Sequence edits in a minibinder against an Actinomycetota S4 domain protein

The target site poses a problem of mixed chemistry: lysine and arginine side chains lie among hydroxyl groups and small nonpolar residues, so a binder must accommodate charged, polar and greasy surfaces within one short stretch. The target is an RNA-binding S4 domain-containing protein from Actinomycetota, possibly a single domain of it, and the binder is a helical minibinder of 73 residues. All structures and outcomes here are computed predictions, not measurements.

Target sequence: MRVDVWLWAVRLAKSRSVATAWCRAGHVRVNGSRVKPASSVKVGDTVEFRTDRDRVVDVVALLPRRVGAPEAVKAYVDRSPAPLPREYVAPAGVRDRGTGRPTKRERRALDRLRGRD

Starting binder: SLVVEIMAELEDHPGVEAVDSIFTEAFDIADRTDSAAIENRAFFAAFDRIERLFPDLRRNVARWKREYRRRNQ

Computed backbone of the complex, before any changes:
Amino acid sequence: MRVDVWLWAVRLAKSRSVATAWCRAGHVRVNGSRVKPASSVKVGDTVEFRTDRDRVVDVVALLPRRVGAPEAVKAYVDRSPAPLPREYVAPAGVRDRGTGRPTKRERRALDRLRGRD
Amino acid sequence: SLVVEIMAELEDHPGVEAVDSIFTEAFDIADRTDSAAIENRAFFAAFDRIERLFPDLRRNVARWKREYRRRNQ
Repeated sequence: MRVDVWLWAVRLAKSRSVATAWCRAGHVRVNGSRVKPASSVKVGDTVEFRTDRDRVVDVVALLPRRVGAPEAVKAYVDRSPAPLPREYVAPAGVRDRGTGRPTKRERRALDRLRGRD
Repeated sequence: SLVVEIMAELEDHPGVEAVDSIFTEAFDIADRTDSAAIENRAFFAAFDRIERLFPDLRRNVARWKREYRRRNQ
């Protein structure tokens, strides 16, 4: 089944053309490899795509057409990374009394982002 | 992607489903060819069809055509 049709059918893309555009831009991976809009997906594949954040889903069912939200969510297992904790991402809008120094773990994460980009 | 930006722009427009179908057709044509000329013609035909169906989008379509030309230079 085409990956762009699947992303639309399970309501992970709001529209068919948006799913296609994601694939053409190289923002979709299946089992770690970038794919074309017409590339196939199968039950058991892992689909990664980026919207406002990284999304990772495992394919549970192939749907030939777009379905309602209750049925759509049964077609995949959502393994997307959790959103960053509020204390991790909200320094400007909500000031925390104890934010003077990052922890050892947070420092290592920042170093990876800096060094990898 | 220009199409992603356009669809976000039209999120609340009553014709958004029709516009989506029109762009999906253009992408189907583009996927069947290696010709940039055929692909570009498909998208300009899509823009013209949107303008005919939704006259209130005339100015939007004019801007999208300019953006398309600029990105495909």

Each mutant carries one edit to the best design so far and is compared with it.

Mutant 1. Carrying V to D at position 3, the binder is predicted to be greatly impaired in binding. V3, in its first helix, rests against target S17, whereas the mutant has no reliable modelled pose. A carboxylate is probably costly to bury where a nonpolar side chain fits. V3 stays.

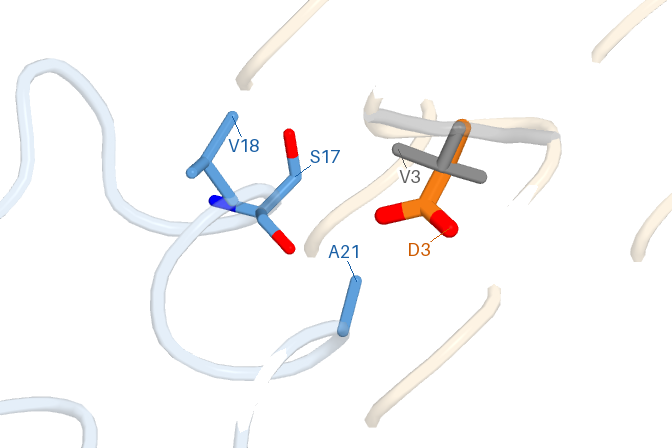
V to D at position 3, laid onto the earlier pose near target S17, V18 and A21, with the old side chain gray, the new one orange and target residues blue. The close-ups each come from a single predicted structure, whose polar contacts are dashed; only those that persist from model to model count as bonds in the text.

Mutant 2. Per the model, F to Y at position 27 probably boosts affinity for the target. Both rings, on the binder's second helix, lie against target S17, T20, A21 and R24, although the pose shifts. A hydroxyl may suit this partly polar patch, but the unchanged contacts do not explain the gain. Y27 is carried forward.

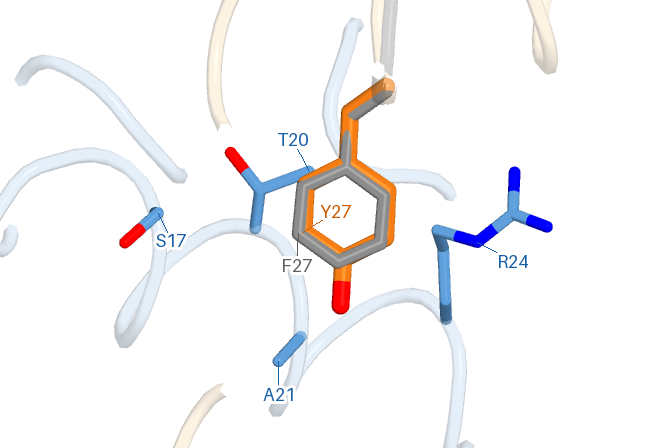
F to Y at position 27, with the old binder laid onto the new pose beside target S17, T20, A21 and R24.

Mutant 3. With M to A at position 7, the predicted hold on the target is far looser than that of the best design so far. M7, in the first helix, packs against target V18; with alanine, no dependable pose emerges. A methyl group is likely too short to maintain this hydrophobic contact. M7 is retained.

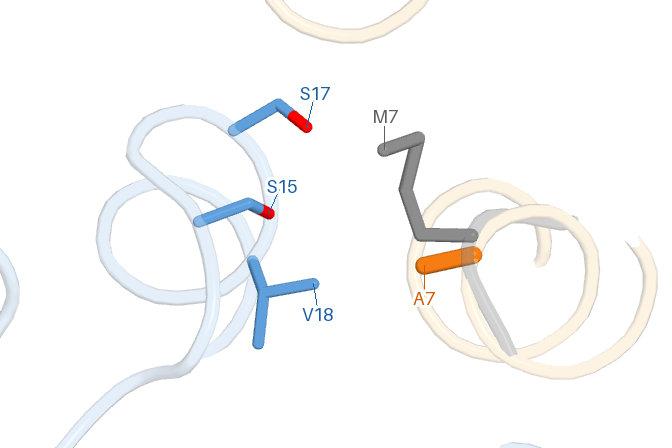
M to A at position 7, laid onto the earlier pose near target S15, S17 and V18.

Mutant 4. Incorporating V to M at position 4 is expected to reduce affinity sharply. In the current pose, first-helix V4 also touches target V18, and the mutant cannot be placed with confidence. Since both residues are nonpolar, the likely problem is shape, with the longer methionine crowding the interface. V4 remains.

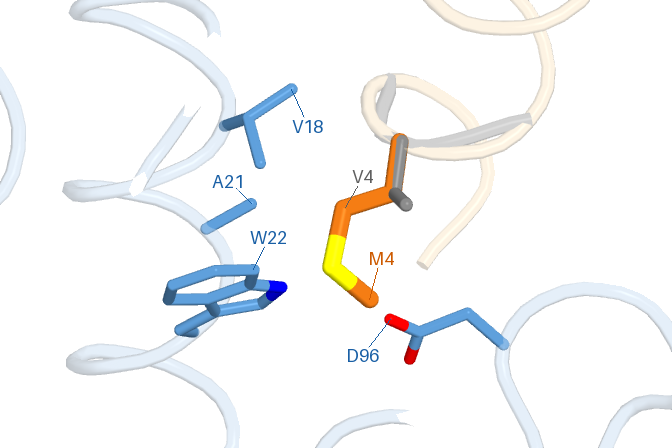
V to M at position 4, laid onto the earlier pose near target V18, A21, W22 and D96.

Mutant 5. Applied to the best design so far, M to Y at position 7 strongly disfavors predicted binding. The methionine contact with target V18 gives way to an uncertain pose. Together with the alanine result, this suggests that the space suits a flexible, medium-sized side chain better than a short one or a rigid ring. The edit is dropped.

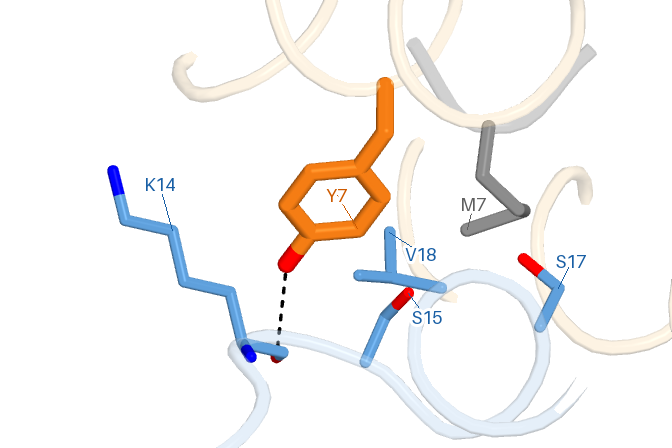
M to Y at position 7, with target K14, S15, S17 and V18.

Mutant 6. With E to Y at position 11, the binder is severely impaired in modelled binding. E11, in a binder loop, forms a salt bridge with target K14, while the mutant settles into no trustworthy pose. Loss of the charge pair probably contributes, and the ring's bulk may add to the cost. E11 is kept.

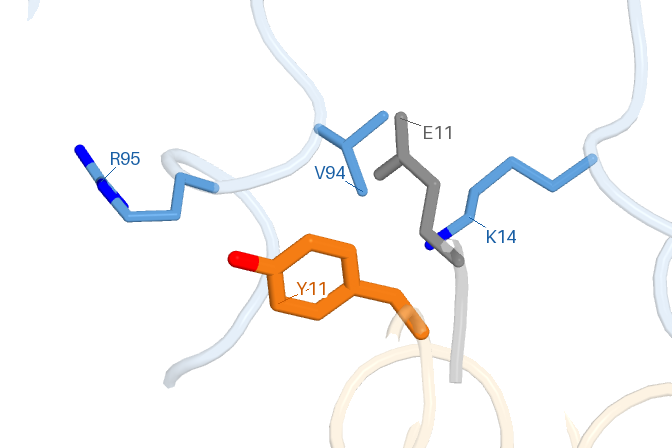
E to Y at position 11, with target K14, V94 and R95.

Mutant 7. According to the model, V to F at position 16 probably raises affinity greatly. V16, in the second helix, makes no persistent target contact, but F16 reaches target K14 and S15. The larger ring plausibly fills a gap, and the hydrocarbon stem of a lysine offers a suitable packing surface. F16 joins Y27 in the best design so far.

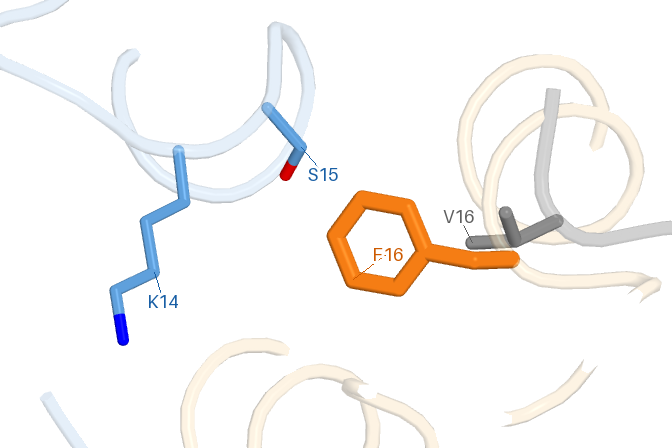
V to F at position 16, with target K14 and S15.

Mutant 8. The variant with D to E at position 31 has a much firmer predicted hold on the target. D31, in the second helix, pairs with target R24; E31 instead pairs with target R2, and the pose shifts. Binder E39 still forms a salt bridge with R24. The extra methylene thus appears to let two acids engage separate arginines rather than share one. E31 is carried forward.

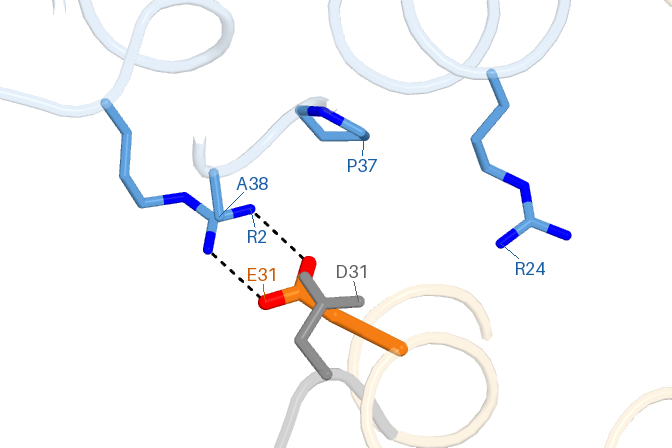
D to E at position 31, with target R2, R24, P37 and A38.

Mutant 9. Introducing D to H at position 20 is predicted to reduce affinity steeply. D20, in the second helix, hydrogen-bonds to target S15 and S17 and to the backbone of target R16 and S17, while packing against S15 and R16. The mutant yields no credible pose. A bulkier, largely neutral imidazole probably cannot replace a compact carboxylate that accepts several hydrogen bonds at once. D20 stays.

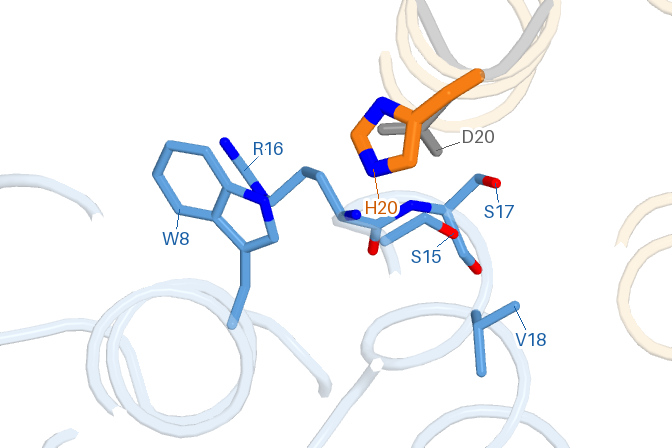
D to H at position 20, laid onto the earlier pose near target W8, S15, R16, S17 and V18.

Mutant 10. In the prediction, Q to N at position 73 is essentially binding-neutral. Neither amide holds a lasting target contact from the binder's C-terminus, so shortening the side chain presumably matters little. The edit is not adopted.

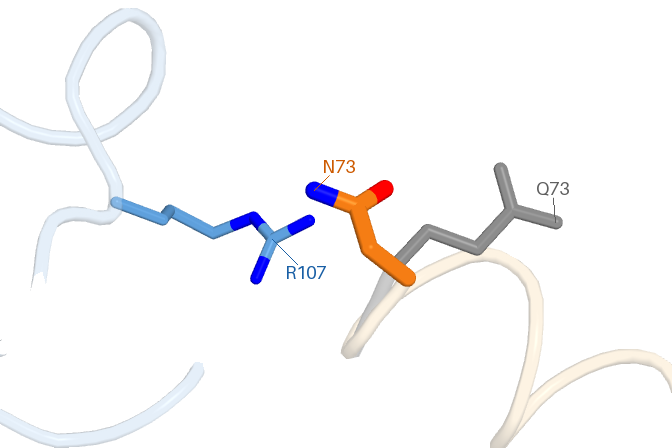
Q to N at position 73, with the old binder laid onto the new pose near target R107.

Mutant 11. Carrying N to I at position 72, the binder is about unchanged in predicted binding. The pose shifts, but neither residue, at the end of the fourth helix, engages the target consistently. The added hydrophobic surface apparently finds no partner. N72 is retained.

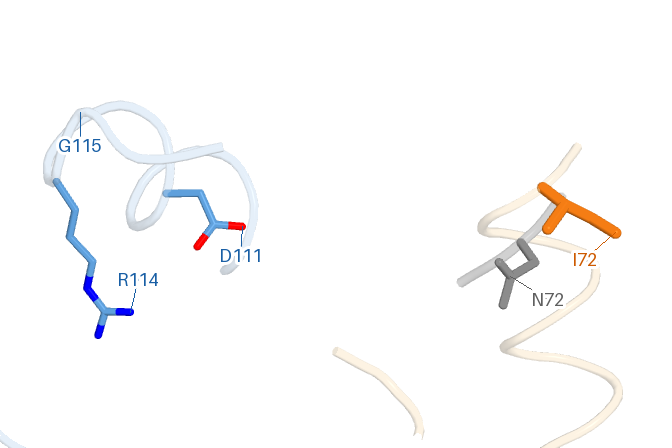
N to I at position 72, with target D111, R114 and G115.

Mutant 12. Per the model, F to L at position 23 probably leaves affinity much as it is. Both side chains, in the second helix, only graze target S17. Elsewhere, binder V3 gains a contact with target A21 and binder V4 loses its contact with target V18. The aromatic ring seems dispensable here, but F23 stays.

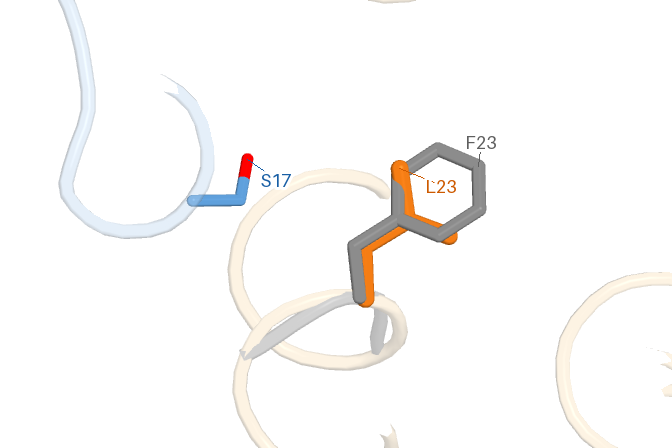
F to L at position 23, with target S17.

Mutant 13. With R to K at position 71, the computed hold on the target is neither appreciably firmer nor looser. This fourth-helix position has no stable target contact with either basic residue. Binder V4 again loses contact with target V18, which suggests that the cost of methionine at position 4 reflects more than losing that contact. R71 is kept.

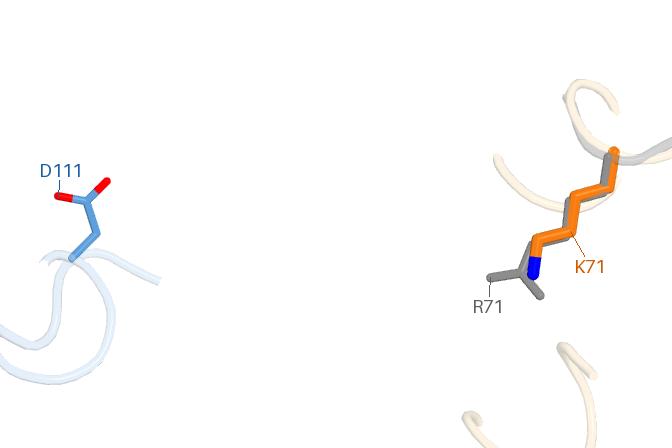
R to K at position 71, with target D111.

Mutant 14. Incorporating F to K at position 16 is expected to reduce affinity greatly. The ring's packing against target K14 and S15 disappears, and the lysine, like the original valine, forms no lasting contact. Lost packing is the likely cause, perhaps compounded by repulsion from target K14. F16 remains.

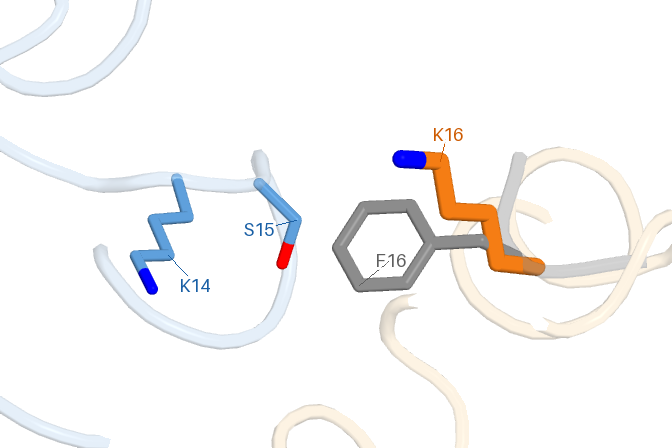
F to K at position 16, with target K14 and S15.

Mutant 15. Applied to the best design so far, E to V at position 11 disfavors modelled binding. Valine still touches target K14, but cannot form the glutamate's salt bridge. Both uncharged replacements at this position fare worse, which points to the charge pair as the useful feature. The edit is discarded.

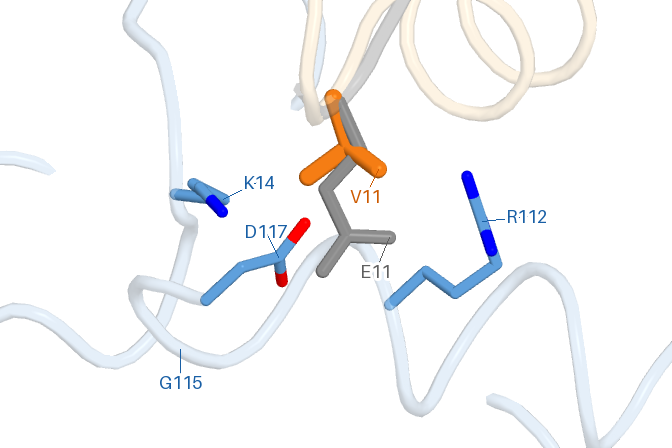
E to V at position 11, with the old binder laid onto the new pose near target K14, R112, G115 and D117.

Mutant 16. Carrying R to I at position 71, the binder shows little change in predicted binding. Neither residue has a regular target partner, and the contact between binder V4 and target V18 lapses once more. Positive charge appears unnecessary at this position. The edit is not kept.

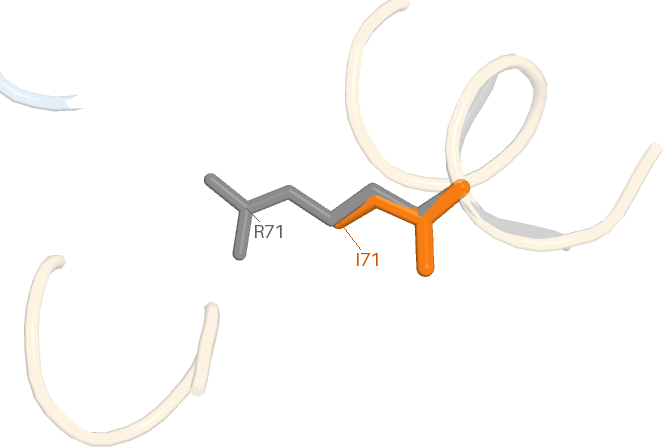
R to I at position 71, with no target residue close enough to be drawn.

The best design overall is mutant 8, which combines F to Y at position 27, V to F at position 16 and D to E at position 31. Its interface is modelled with confidence, and its predicted binding is far better than that of the starting binder.

Final binder: SLVVEIMAELEDHPGFEAVDSIFTEAYDIAERTDSAAIENRAFFAAFDRIERLFPDLRRNVARWKREYRRRNQ

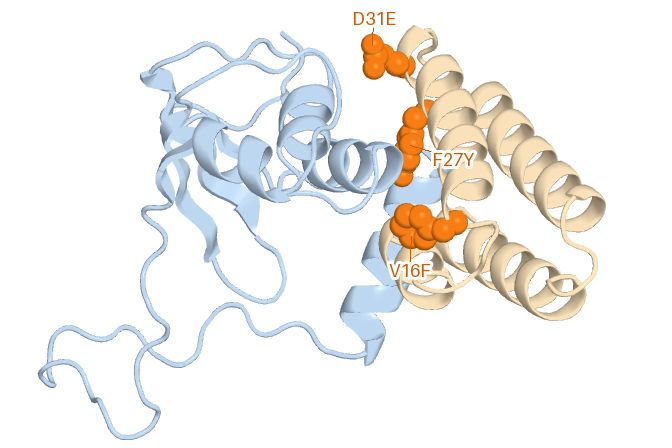
The whole final complex, with the target pale blue, the binder pale orange and side chains that differ from the start as orange spheres.

Against this target, the predictions favor acids placed to meet separate basic residues: binder E11 for target K14, E31 for target R2 and the untested E39 for target R24. They also favor a compact carboxylate at binder position 20 to accept hydrogen bonds from the target's S15 to S17 segment. Aromatic packing accompanies these polar contacts, with binder F16 against target K14 and S15, and binder Y27 across target S17, T20, A21 and R24. Near target S17 and V18, the preference is for closely sized nonpolar side chains, namely binder V3, V4 and M7.

The changes to avoid, on these predictions, are an acid at binder position 3, a longer chain at 4, a much smaller or bulkier residue at 7, loss of the acid at 11 or 20, and a small or basic residue at 16. Binder positions 23 and 71 to 73 tolerate the edits tried but offer no predicted gain.